Our target is a bacterial acyltransferase, with this sequence: MVHFTSTVSKTIIIGKNVARYFANSGGCYIQGINKVYIGDNTIFAPGVKIISANHSFNNYDEHDKEGVKPVIIGKDCWIGANSIILPQVELGNNVIVGAGSVVTKSFDSYSIIAGNPAKLIRKIH

We start from this minibinder: SRMRDILEGMMEATLVSMKELPNARQVYEEGLAMINAALDMMGPDSEEKREMVKKMMKEFKEMAKEVIKEKEAEAAEQNN

Every structure and outcome you are about to meet is a computed prediction, untested by experiment.

We begin with E30R, in the binder's second helix: predicted binding worsens sharply. E30 rests against target A81 and hydrogen-bonds to target N82, whereas with arginine the binder cannot be placed reliably. A longer, oppositely charged side chain may not fit here. The starting sequence remains our working design.

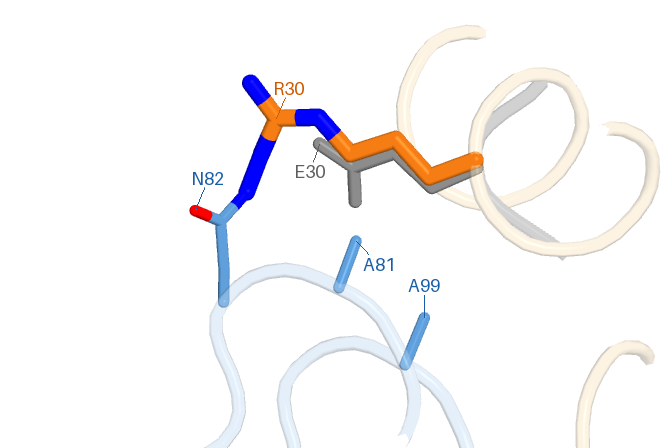
E30R, with the old side chain in gray, the new one in orange, and target A81, N82 and A99 in blue. Only one of the repeated predictions is pictured each time, with dashes for its possible hydrogen bonds; a bond that most other predictions lack is treated as absent in the text.

For I6W, G9M, M10Y and M41W together, predicted affinity is far down. Binder W6 and Y10 keep their predecessors' contact with target W78, M9 settles against target I96, I112 and I124, and W41 reaches target Y21. Meanwhile, binder E8 loses its salt bridge to target R122. So much added bulk may shift the helices, though we cannot blame any one mutation.

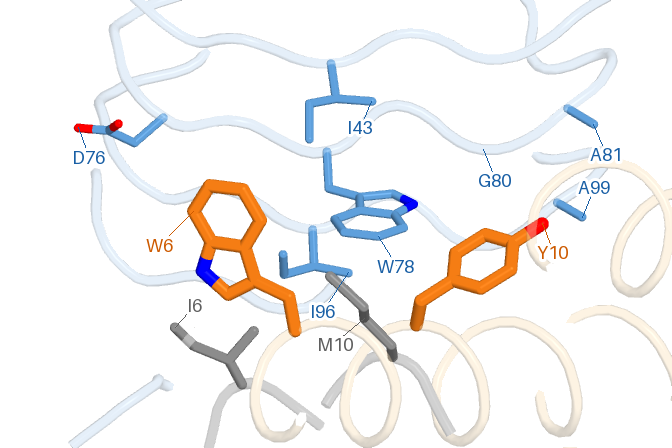
M10Y and I6W, with target I43, D76, W78, I96 and A99.

E12R, in the binder's first helix, is expected to lower affinity greatly. The glutamate forms a salt bridge with target R122, and the variant has no dependable bound structure. The likely reason is that we have traded an attraction for two positive charges facing each other.

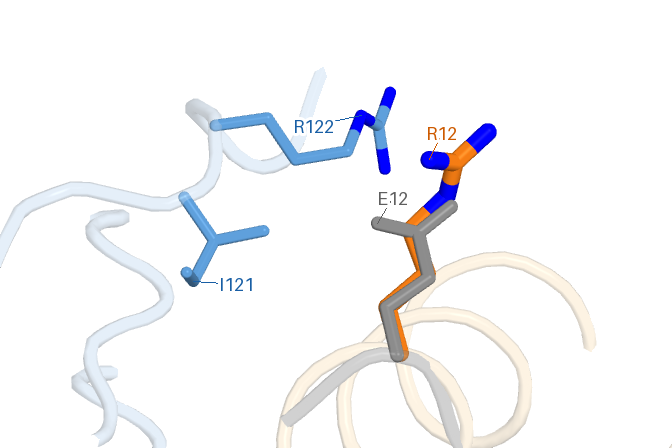
E12R, with target I121 and R122.

Next comes L21W, in the loop after that helix: predicted binding worsens. Tryptophan lies against target G100, just as leucine does, while binder E30 loses its hydrogen bond to target N82. The large ring finds no new partner and may disturb the fit nearby.

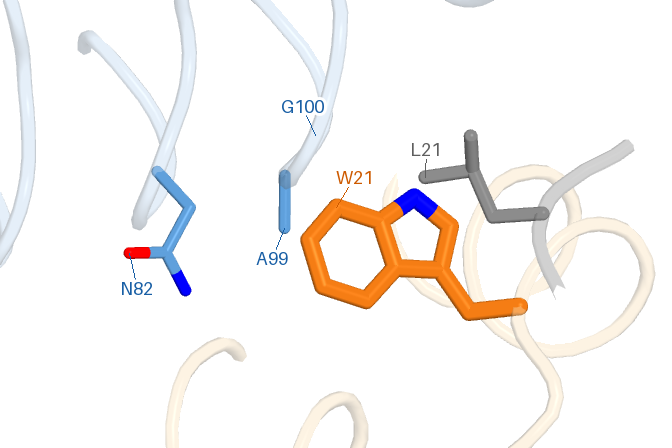
L21W, with target N82, A99 and G100.

For E30L, computed affinity is down, a long way. Leucine cannot make the glutamate's hydrogen bond to target N82, and no convincing complex emerges. The trouble could be the missing bond or the branched, greasy replacement, and this variant alone cannot tell us which.

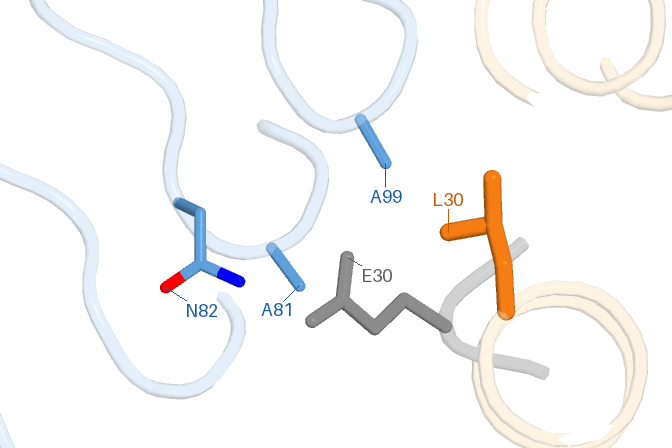
E30L, with target A81, N82 and A99.

M34L, in the second helix, is expected to leave affinity about where it is. Methionine touches target W78 and G80, and leucine keeps only W78. Either hydrophobic side chain seems able to cover that ring, and we stay with methionine.

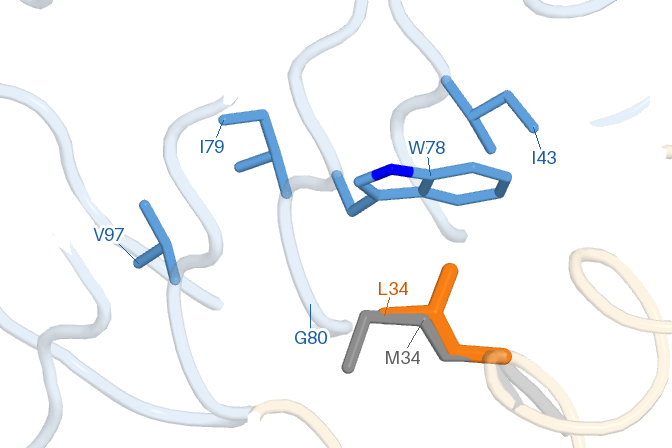
M34L, with target W78, I79 and G80.

Now take M41R, further along the same helix: predicted binding improves. Methionine leans on target I43. Arginine keeps that contact, also lies against target N41 and W78, and hydrogen-bonds to the backbone of that N41. Its long stem can pack while its tip donates hydrogen bonds, which apparently outweighs having the positive charge of target R20 nearby. M41R enters the working design.

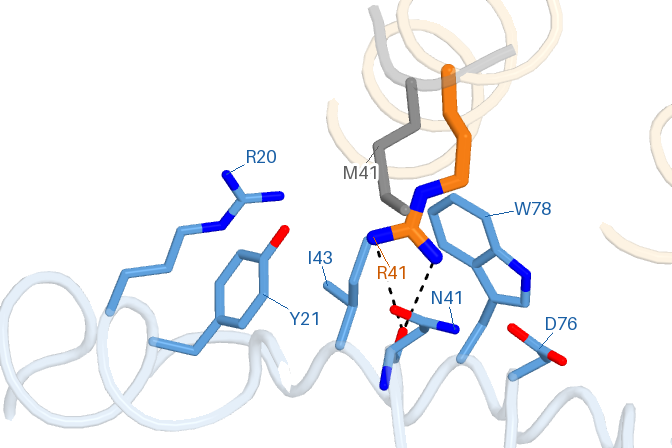
M41R, with target R20, N41, I43 and W78.

For E30G, predicted affinity is essentially flat. Glycine only grazes target A81 and A99 and gives up the hydrogen bond to target N82, so that bond looks dispensable. Arginine and leucine probably suffer from what they bring, a shape or chemistry this spot cannot accommodate. The working design is unchanged.

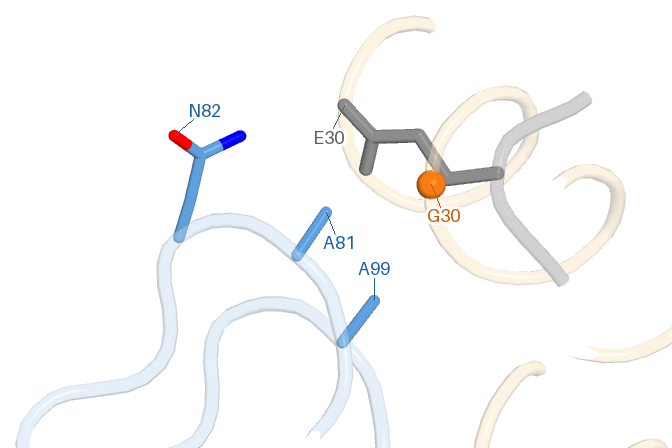
E30G, with target A81, N82 and A99.

S17N, in the first helix, is expected to raise affinity. Serine hydrogen-bonds to the backbone of target A99. Asparagine keeps that bond and adds others to target S101 and the backbone of target G115, although binder E20 loses its bond to the backbone of target N116. An amide reaches further than a hydroxyl and has separate donor and acceptor groups, which plausibly suits the gap between these target loops. We carry S17N forward.

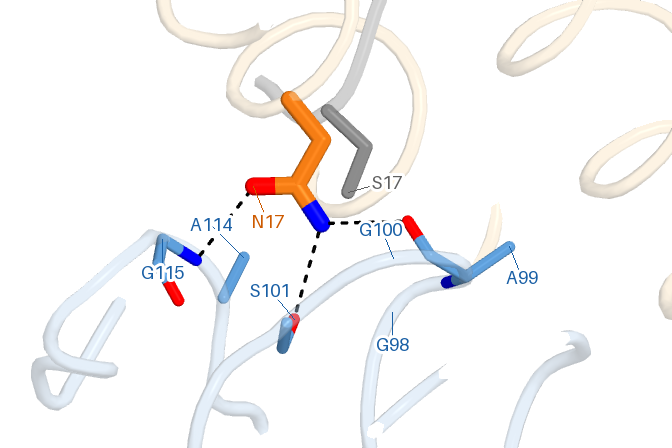
S17N, with target A99, S101 and G115.

We turn to E20V, at the end of that helix: predicted binding holds. By now the glutamate only skims target G115 and N116, and valine skims just G115. There seems to be little to lose here, and we keep E20.

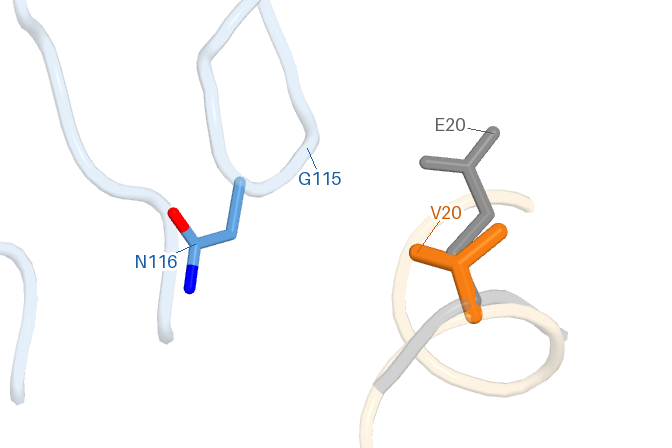
E20V, with target G115 and N116.

For A37L, in the second helix, computed affinity is about level. Alanine scarcely reaches target W78, while leucine makes proper contact with target I43. Binder R41 also switches its hydrogen bond from the backbone of target N41 to target Y21. The added packing brings no clear benefit, so we leave this mutation behind.

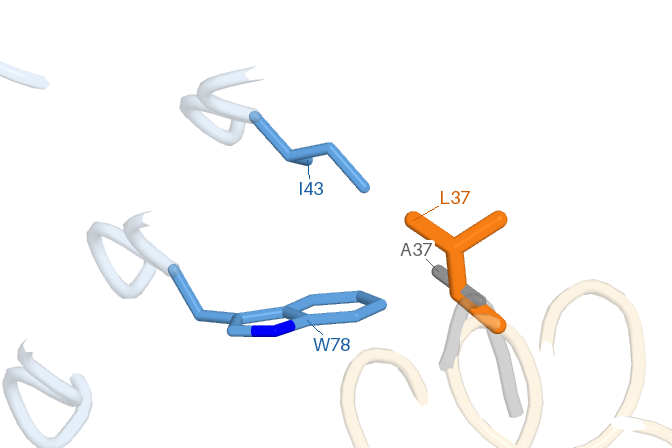
A37L, with target I43 and W78.

A13L, in the first helix, is expected to lower affinity severely. Alanine sits lightly against target G98, I112, I113 and A114, and with leucine there is no trustworthy bound arrangement. Light contact need not mean spare room: the helix probably passes so close to this target strand that only a small residue fits.

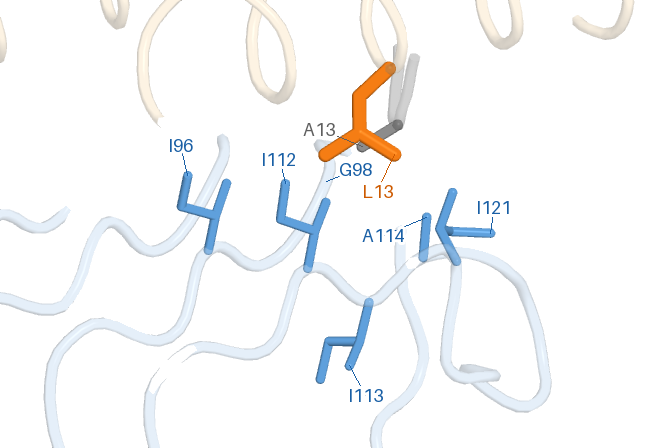
A13L, with target G98, I112, I113 and A114.

Consider R2E, near the start of the binder: predicted binding holds. Arginine just brushes target Y110, and glutamate finds no lasting partner. Binder D5 loses its hydrogen bonds to target R122 and H125, while binder R41 gains one to target Y21. This end of the helix appears to tolerate a charge reversal, but we retain R2.

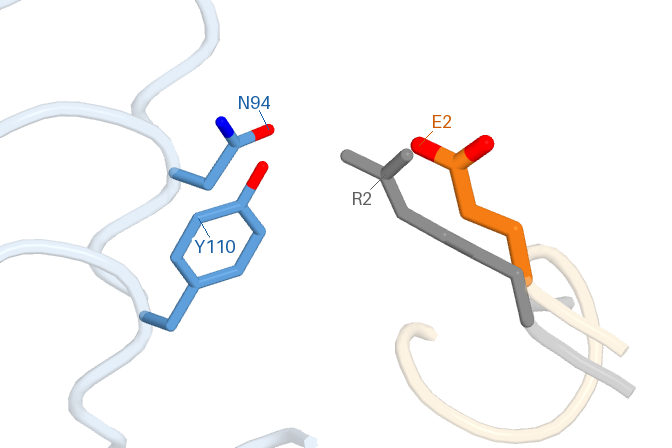
R2E, with target N94 and Y110.

For V27I, E30G, A37M and K71R together, predicted affinity is up. Where alanine hardly meets the target, binder M37 lies across target Y21, I43 and A45. Binder I27, like the valine before it, only grazes target A99; G30 gives up the glutamate's contacts; and position 71, in the third helix, stays away from the interface. Elsewhere, binder I6, E12 and L21 gain packing against target W78, I121 and G115 respectively, while binder D5 loses its hydrogen bonds. A flexible methionine filling a hydrophobic patch is a tempting explanation, but no variant isolates it. All four mutations join the working design.

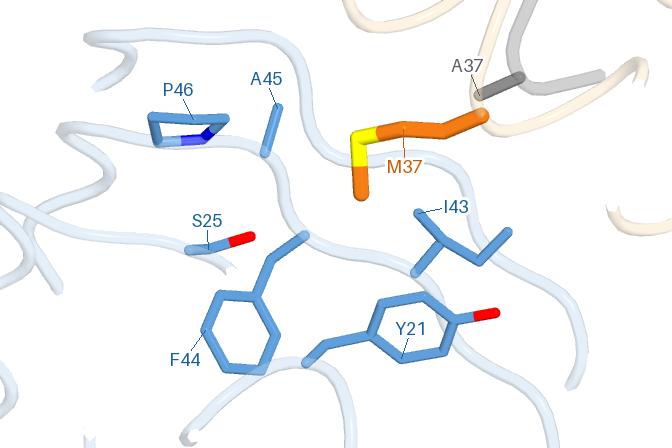
A37M, with target Y21, I43 and A45.

The combination I6E, G9F, L21K and R41H is expected to lower affinity drastically. No reliable complex appears, so we can reason only from the old contacts. Charges replace binder I6, against target W78, and binder L21, against target G115 and N116. Phenylalanine may crowd target I96 and I112, and histidine lacks arginine's reach toward target Y21 and N41. Any of these could contribute.

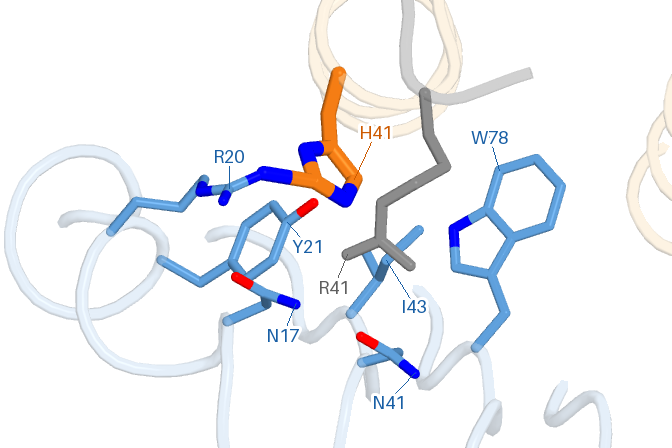
R41H, with target Y21, N41, I43 and W78.

Here we have D5N, V16H, L21T and M34E: predicted binding worsens. Binder position 5 stays marginal, and H16 keeps valine's contacts with target A114 and I121. T21, however, lets go of target G115 and N116, and E34 loses target W78 and I79, retaining only G80. Lost packing at those two binder positions is a plausible cause, though their effects are not separated.

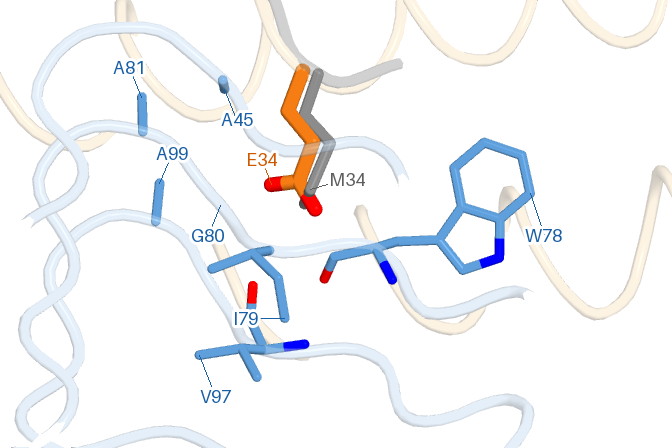
M34E, with target W78, I79 and G80.

For R2Y, I6V, G30Y and M37F, computed affinity is steeply down, and the binder's placement becomes uncertain. The mutations alter residues that hydrogen-bond to target N94, touch target W78, and cover the patch around target I43. They also put a large ring at binder position 30. Given how arginine and leucine fare there, that tyrosine is a natural suspect, but this remains an inference.

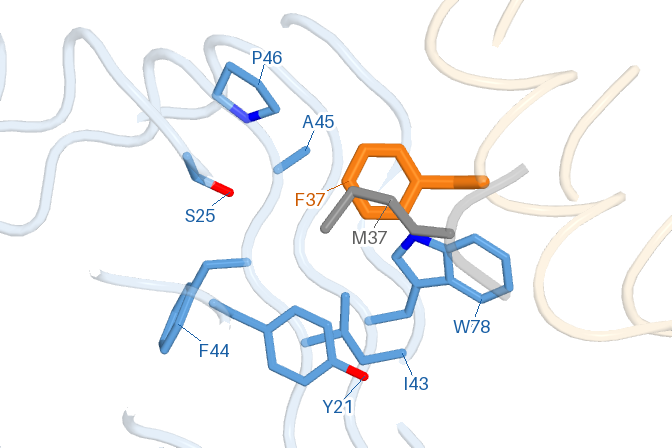
M37F, with target Y21, I43, A45 and W78.

L21Y, in the binder's loop, is expected to lower affinity. Leucine rests on target G115 and N116. Tyrosine keeps N116, trades G115 for target G100, and hydrogen-bonds to that glycine's backbone, while binder N17 loses its packing against target A114. As with tryptophan, an aromatic ring here may unsettle neighbouring contacts, so we keep leucine.

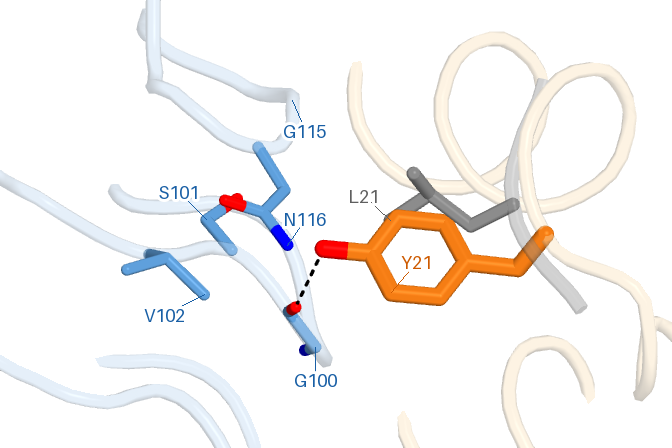
L21Y, with target G100, G115 and N116.

The best design overall therefore carries S17N, V27I, E30G, A37M, M41R and K71R. It is predicted to bind far better than the starting design, with a confidently modelled interface. Here is its sequence: SRMRDILEGMMEATLVNMKELPNARQIYEGGLAMINMALDRMGPDSEEKREMVKKMMKEFKEMAKEVIKEREAEAAEQNN

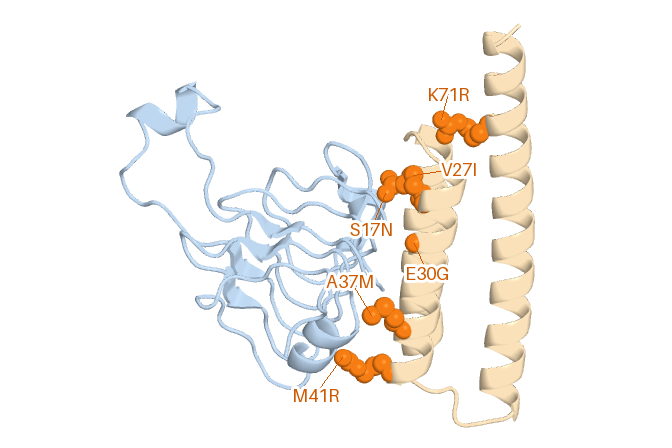
The whole final complex, with the target in pale blue, the binder in pale orange, and side chains that differ from the start as orange spheres.

So what does this target want? The predictions favor hydrophobic cover for target W78, supplied by binder I6, M10, M34 and A38, with leucine also acceptable at 34. Around that centre, binder M37 lies across target Y21, I43 and A45, binder V16 meets target A114 and I121, and binder L21 rests on target G115 and N116. They also favor well-placed polar groups: glutamate at binder position 12 opposite target R122, asparagine at 17 bridging the target's loops, and arginine at 41 to pack and hydrogen-bond at once.

Just as much, the predictions favor restraint, with alanine at binder position 13 and glycine or glutamate at 30. They argue against leucine at either site, a positive charge at 12 or 30, and large aromatic rings at 21. Less certainly, because those mutations come in groups, they also argue against placing acidic residues on target W78 or enlarging several interface side chains at once.